A binder for this bacterial transcriptional regulator of the GntR family faces a mixed chemical problem. Greasy side chains lie beside arginines, a lysine and glutamates, so covering the hydrophobic surface also means accommodating the charges around it.

Target sequence: MNIHSDLSISRTDGRPMYLQIIEQIKQRIAIGDWPAGSEIPSIRQLAIDLRISVITVKRAYFELEHEGIIVTQHGKGSFVATNTQLSRQLWEDELDSYLEQVARLAALLGLSNEQLIHRLQAAAAQQQQELL

Starting binder, a 75-residue minibinder: SEELRAMLAGMMTPEEYDALQRLAAELGMSQEEFEAALIAIDASADEEEDGEEAELLDELAYFIFRFLYDFDRNQ

Predicted complex (target, then binder):
């Protein structure tokens, strides 16, 4: 059961893969798939598993650590940060980012705010059932 | 080179590459030295390796990533 095997890197996305890695790791942490304090893959292992350059993973991990999302313990590996306030802030920031994307798509589709809210309420109800 | 640019496409945008290349030139690095440094950082796979060369490559990677991080925030 290897949690890094679920990362999905697109070579046709147009964005550098290190950004995709950062976003997906933040998502895994936010939804609890990567628990606080748990060990994450080494840079070498992730580069092998995703078949990408080491320097790409190095940059992603540097930025995650610079933002306080992961921590490196010398001789022991890298771990998801355990700062509770940072975790809540990460979740709030991630939510806001997705809401911006949803708003852009809604505008492109011509959805009214009422239609968007209804769709959000339906999605939220479905998600609550899956968590139970 | 095209091979280097392909390796780096997952790691940086063309704008970031140009900014970093300009910094390397200002520091007196030839294009060959600049490219060799990036290749060496990529080949330096093990965070746990000890030694003067590994420490220097880690310091260089840190400076590069910090530079790129700051560059992106100022766009």
């Amino acid at each position: 059961m290897n949690i890094h095997s679920d990362l999905s890197i697109s070579r046709t996305d147009g964005r550098p893969m290190y950004l995709q890695i950062i976003e997906q790791i933040k998502q895994r942490i936010a939804i609890g798939d990567w628990p606080a304090g748990s060990e994450i893959p080494s840079i070498r292992q992730l580069a092998i598993d995703l078949r990408i350059s080491v320097i790409t993973v190095k940059r992603a991990y540097f930025e995650l650590e610079h933002e306080g999302i992961i921590v490196t313990q010398h001789g022991k590996g890298s771990f998801v940060a355990t700062n509770t306030q940072l975790s809540r802030q990460l979740w709030e920031d991630e939510l806001d980012s997705y809401l911006e994307q949803v708003a852009r798509l809604a505008a492109l589709l011509g959805l009214s705010n009422e239609q968007l809210i209804h769709r959000l309420q339906a999605a939220a109800a479905q998600q609550q059932q899956e968590l139970l | 080179s095209e091979e280097l640019r392909a390796m780096l496409a997952g790691m940086m945008t063309p704008e970031e590459y140009d900014a970093l290349q300009r910094l390397a030139a200002e520091l007196g690095m030839s294009q060959e030295e600049f490219e060799a440094a990036l290749i060496a950082i990529d080949a330096s796979a093990d965070e746990e390796e000890d030694g003067e060369e590994a420490e220097l490559l880690d310091e260089l990677a840190y400076f590069i990533f910090r530079f790129l991080y700051d560059f992106d925030r100022n766009q």

All structures and changes in binding described here were computed, and none was checked by experiment. Each variant was compared with its parent, the best design up to that point.

R66Q+L68Y changed the binder's fourth helix, where Arg66 grazed target Phe62 and Leu68 rested against target Arg59. The variant was predicted to bind far worse and had no reliable pose. Tyrosine may have crowded Arg59, though the lost arginine could also have mattered.

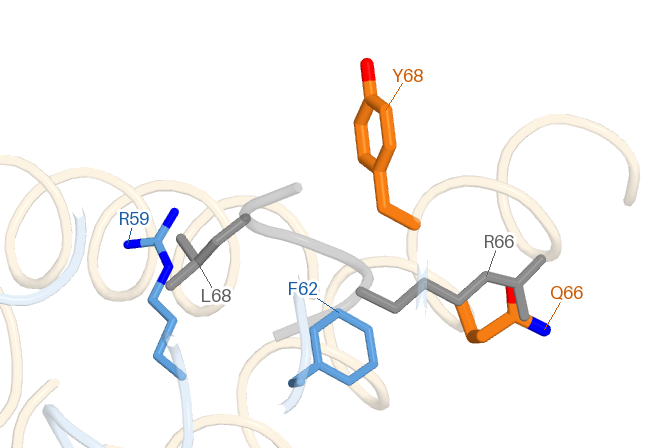
R66Q+L68Y on the parent's pose near Arg59 and Phe62, with old side chains in gray, new ones in orange and target residues in blue. Here and below, any dashes link polar atoms that lie close in one sampled model; only those that persist from model to model count as bonds in the text.

In I41N+A45S, the binder's Ile41, in helix 3, had packed against target Ile55 and hydrogen-bonded through its backbone to Lys58, while Ala45 had brushed Arg44. The pair was predicted to impair binding. Asn41 gained contacts with Lys58 but left Ile55, and Ser45 found no steady partner. Extra hydrogen bonding apparently did not repay the lost hydrophobic packing.

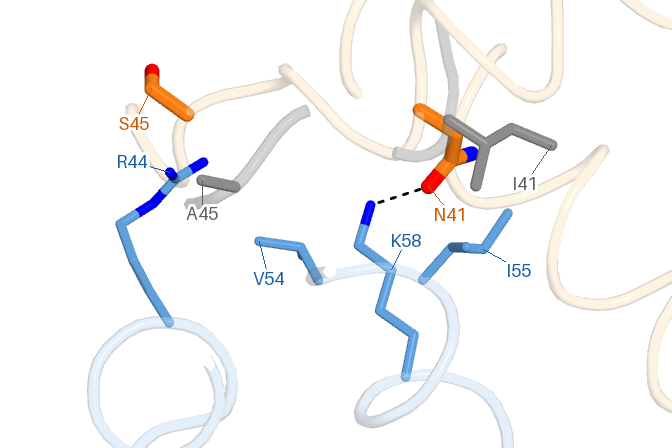
I41N+A45S with target Arg44, Val54, Ile55 and Lys58.

D46Q+F65L replaced a loop aspartate that skimmed target Arg44 and a helix 4 phenylalanine that lay against Ile55, Lys58, Arg59 and Phe62. It was predicted to bind worse. Gln46 reached Val54, but the smaller Leu65 missed Ile55, as did the binder's Ile41. Uncovering Ile55 was again a plausible cost.

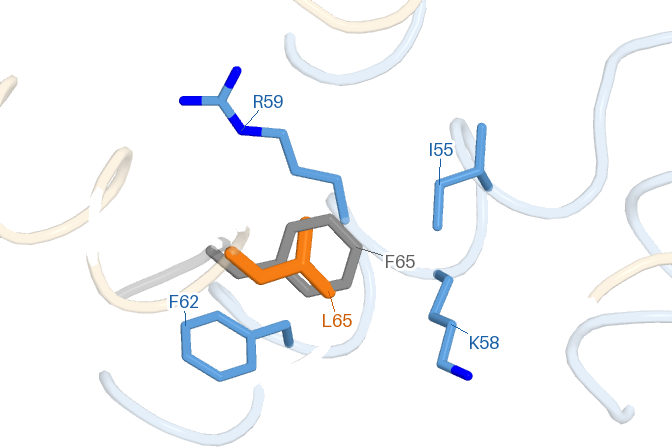
F65L among target Ile55, Lys58, Arg59 and Phe62.

Next came M12D+D72E. The binder's Met12 lightly touched target Pro16 and Arg59, and Asp72 formed a salt bridge with Arg59 near the like-charged Glu63. Binding was predicted to be much worse, with no dependable pose. A longer acid might have fitted poorly between those charges, or Asp12 might have disturbed its loop.

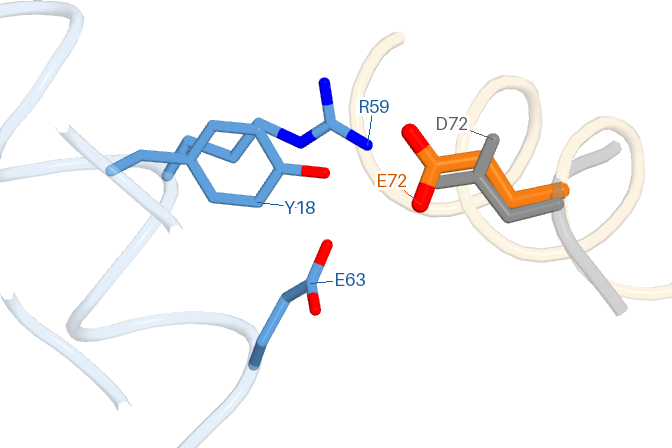
D72E on the parent's pose, with target Tyr18, Arg59 and Glu63.

M11K+E49Q altered Met11 in helix 1, which packed against target Ile55, Thr56 and Arg59, and loop residue Glu49, which had no steady partner. These mutations were predicted to impair binding severely, and the pose became uncertain. Lysine would bring positive charge to a partly greasy spot beside Arg59, making it the likelier cause.

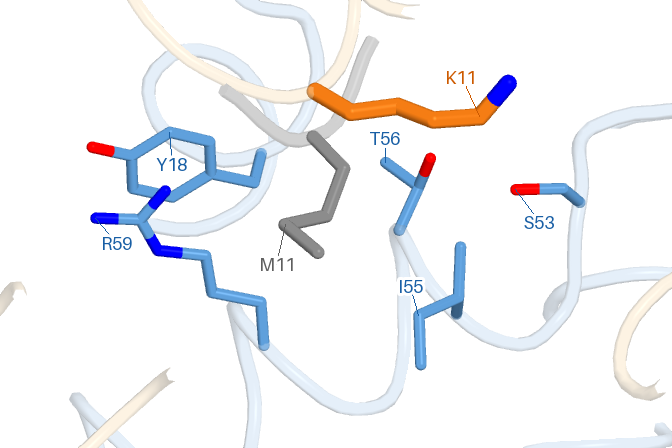
M11K with target Tyr18, Ser53, Ile55, Thr56 and Arg59.

L8Q+E49L changed the same free glutamate along with Leu8, a helix 1 contact for target Ile55. Predicted binding was about the same. Neither new residue held a contact, and the binder's Asp42 lost its backbone partners while Glu16 and Ala45 gained contacts. Leu8 thus seemed dispensable, and the starting design stayed the parent.

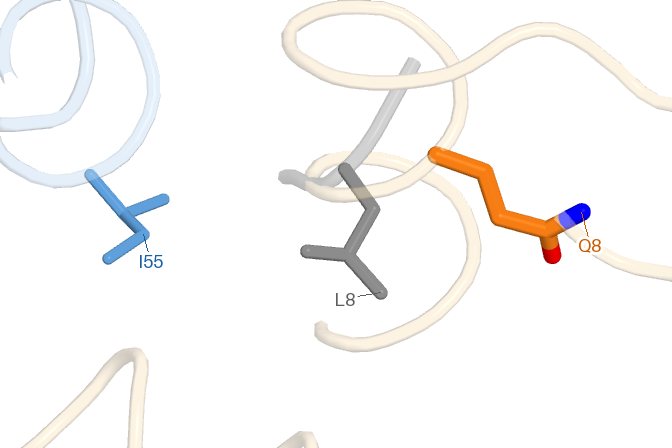
L8Q beside target Ile55.

E16M+I41R replaced the binder's Glu16, which reached from helix 2 to form a salt bridge with target Arg59, and Ile41, which sat on Ile55. The variant was predicted to bind far worse and could not be placed with confidence. Removing the bridge or putting arginine near Lys58 could each explain this.

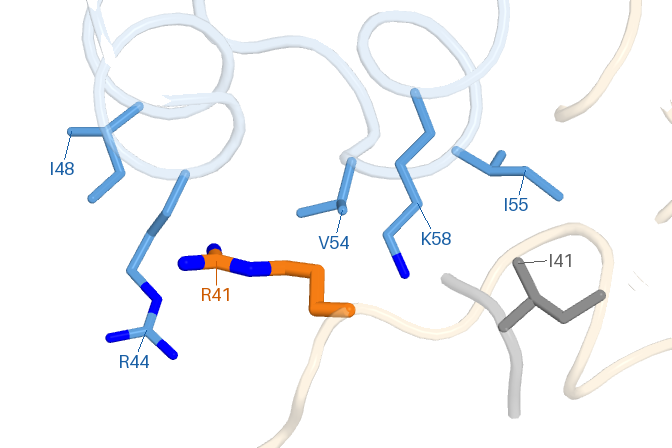
I41R on the parent's pose, with target Arg44, Ile48, Val54, Ile55 and Lys58.

D46P+E48D lay in the loop between helices 3 and 4, where Asp46 only skimmed target Arg44 and Glu48 had no regular contact. It was predicted to improve binding and became the parent. Pro46 packed against Ile43, Asp48 formed a salt bridge with Arg44, and neighboring binder residues gained hydrogen bonds to that arginine. Proline may have stiffened the loop while the shorter acid positioned its charge, but their contributions were not separated.

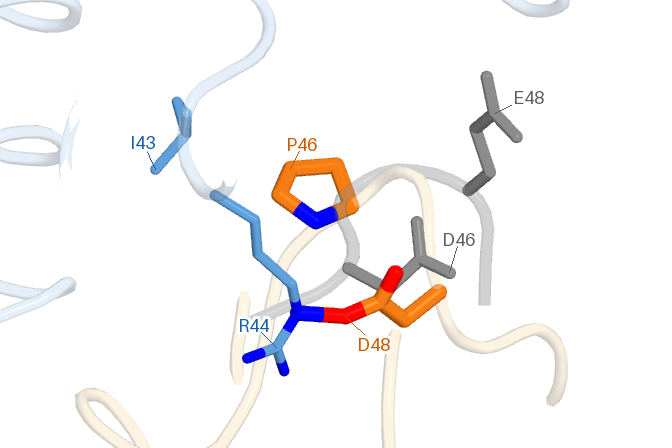
D46P+E48D beside target Ile43 and Arg44.

L8P+M12T changed Leu8, still on target Ile55, and Met12, at the fringe of Arg59. The pair was predicted to impair binding greatly. Pro8 made no steady contact, Thr12 made only glancing ones, and the binder's Met11 left Thr56. Since glutamine had been tolerated at position 8, distortion of helix 1 by proline seemed likelier than a need for leucine.

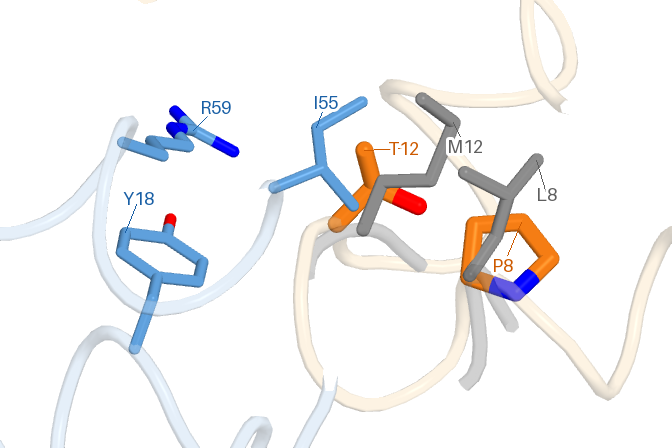
L8P+M12T with target Tyr18, Ile55 and Arg59.

Both mutations in L38P+I41E fell in helix 3, where Leu38 brushed target Ile55 and Ile41 now packed against Ile55 and Lys58. Much worse binding was predicted, without a credible pose. Proline could have broken the helix, and glutamate would cover Ile55 poorly despite the nearby positive charge.

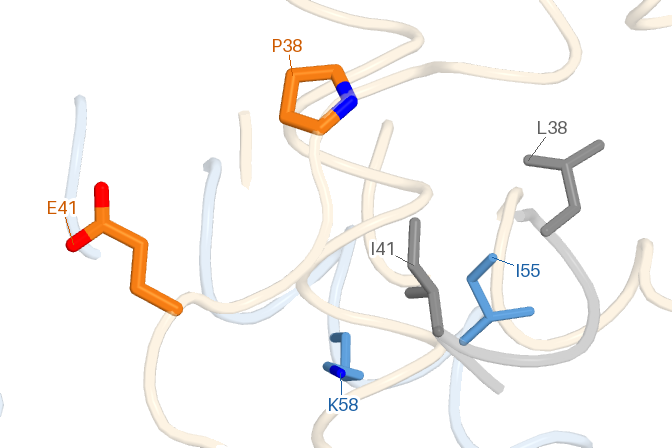
L38P+I41E on the parent's pose, with target Ile55 and Lys58.

L38E+E47K paired Leu38 with the binder's Glu47, which hydrogen-bonded to target Ser42 and the backbone of Arg44. This variant was predicted to bind far worse, and its placement was unclear. Lysine cannot accept hydrogen bonds as glutamate does and might have repelled Arg44, while losing Leu38 could have weakened the binder's fold.

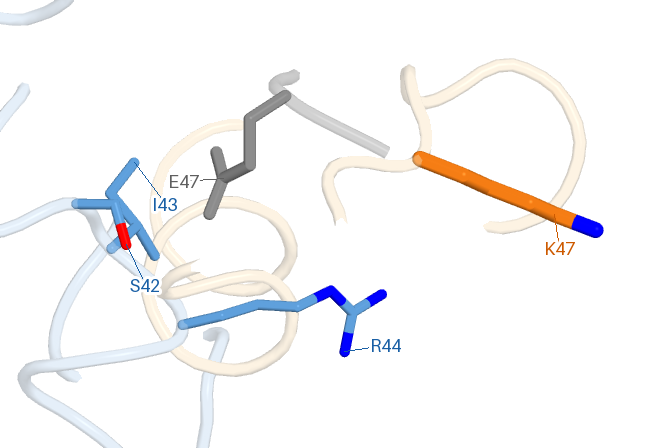
E47K on the parent's pose, with target Ser42, Ile43 and Arg44.

In helix 4, E55P+Y62R replaced Glu55, which had no steady target contact, and Tyr62, which lay against the target's Phe62. The variant was predicted to bind better and was carried forward. Arg62 kept that packing, Pro55 stayed clear of the target, and the binder's Met7 settled against Ser53 and Ile55 as Leu8 withdrew. Arginine can lie favorably on an aromatic ring, and proline can suit the start of a helix, but the contacts did not clearly explain the gain.

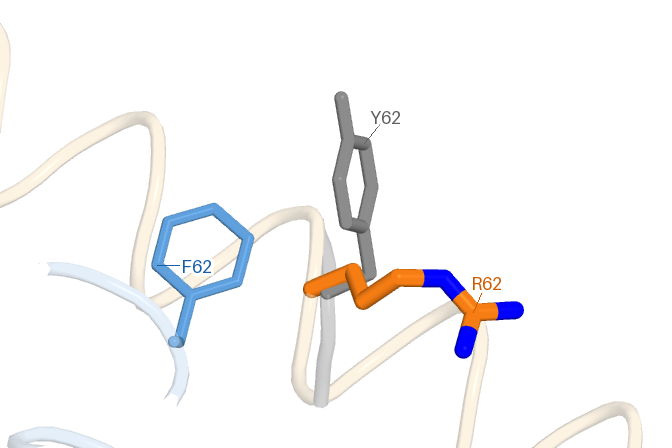
Y62R beside target Phe62.

M12L+D50Q changed two loop residues: Met12, grazing target Pro16 and Arg59, and Asp50, now resting on Gly75. It was predicted to impair binding sharply, leaving no trustworthy pose. Such light contacts offered little explanation, though either residue might have supported its loop's shape.

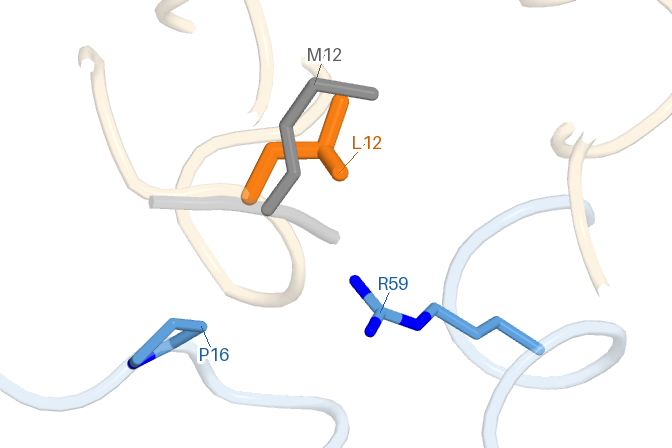
M12L on the parent's pose, with target Pro16 and Arg59.

M11Y+E49D involved Met11, against target Ile55, Thr56 and Arg59, and Glu49, which in this parent formed a salt bridge with Arg44. The variant was predicted to bind much worse. Tyr11 stopped packing on Arg59, Asp49 lost the bridge, and the binder's Met7 left the target. The ring may have been too bulky, or the acid too short for a role that position 49 had lacked at the start.

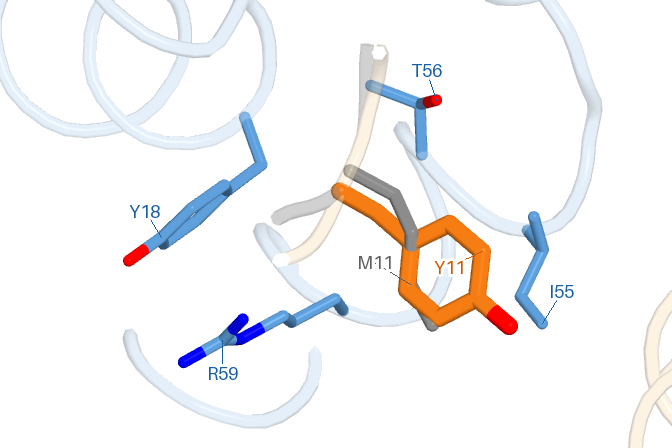
M11Y with target Tyr18, Ile55, Thr56 and Arg59.

E16F+R73Q replaced salt-bridge partners of target Arg59 and Glu67, respectively. The mutations were predicted to impair binding heavily. The binder took a different pose in which neither new residue held a contact, suggesting that one or both charge pairs had helped orient it.

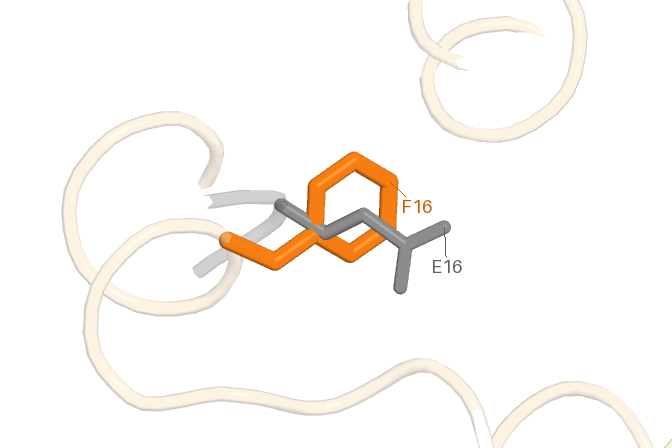
E16F with the parent laid onto the variant's pose, where no target residue is near enough to draw.

G10V+F65Q changed the binder's Gly10, hydrogen-bonded backbone to backbone with target Met17 and Tyr18, and Phe65, spanning Ile55, Lys58, Arg59 and Phe62. Binding was predicted to be far worse, with no convincing pose. Valine may have blocked the close backbone approach, and glutamine would poorly replace a broad hydrophobic ring.

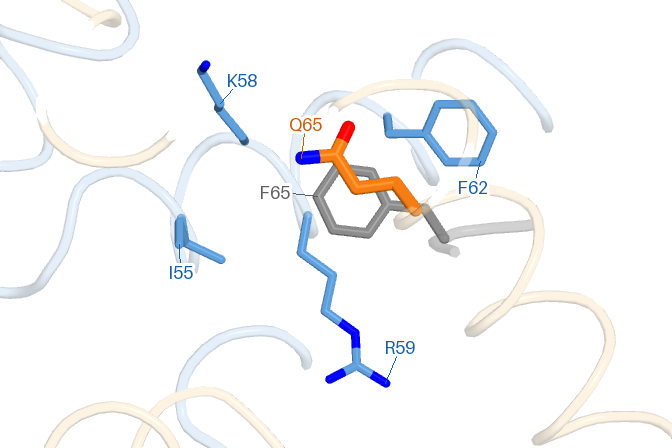
G10V+F65Q's mutation at position 65, with target Ile55, Lys58, Arg59 and Phe62.

E16K+P46A reversed the charge facing target Arg59 and replaced the proline that now packed against Ile43, Arg44 and Lys58. It was predicted to bind far worse. The pose shifted, neither new residue kept a steady contact, and the binder's Met7 and Thr13 lost theirs. Charge repulsion and a looser loop were both plausible causes.

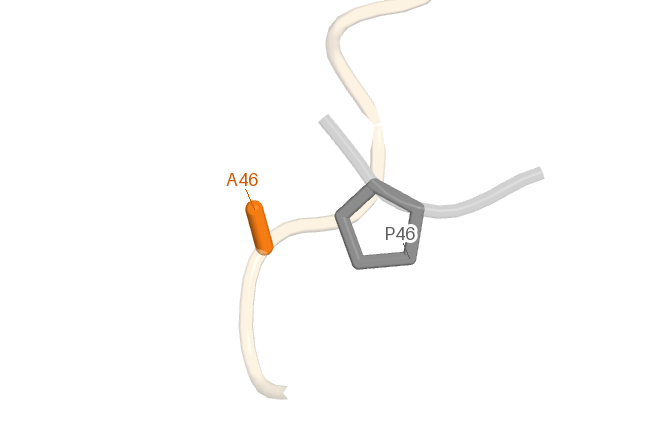
P46A with the parent laid onto the variant's pose, where no target residue is near enough to draw.

The best design overall carried D46P+E48D+E55P+Y62R. It had a confidently modelled interface and was predicted to bind far better than the start.

Final sequence: SEELRAMLAGMMTPEEYDALQRLAAELGMSQEEFEAALIAIDASAPEDEDGEEAPLLDELARFIFRFLYDFDRNQ

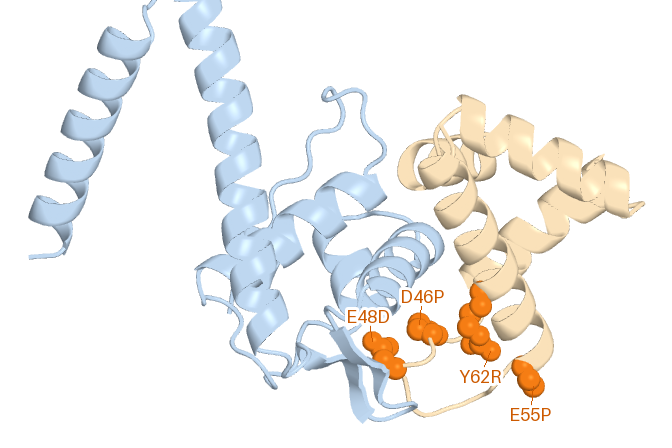
The final complex, with the target in pale blue, the binder in pale orange and the side chains that differ from the start as orange spheres.

The predictions favored hydrophobic cover for target Ile55 from binder Met11, Ile41 and Phe65, with Gly10 allowing close backbone contact at Met17 and Tyr18. They also favored complementary charges: binder Glu16 and Asp72 at Arg59, Glu49 at Arg44, and Arg73 at Glu67. Against target Phe62, binder position 62 accommodated tyrosine or arginine.

The loop after helix 3 did best with Pro46 on target Ile43 and acids following it. In the final model, the binder's Asp48 had traded its bridge to Arg44 for hydrogen bonds to Ile43, Gly77 and Ser78, so those pairings depended on context.

Because mutations came in pairs, these preferences remain inferences. The predictions argued against polar replacements for Met11, Ile41 or Phe65, losing the acid at position 16, positive charges beside the target's arginines and lysine, and prolines inside helices 1 and 3.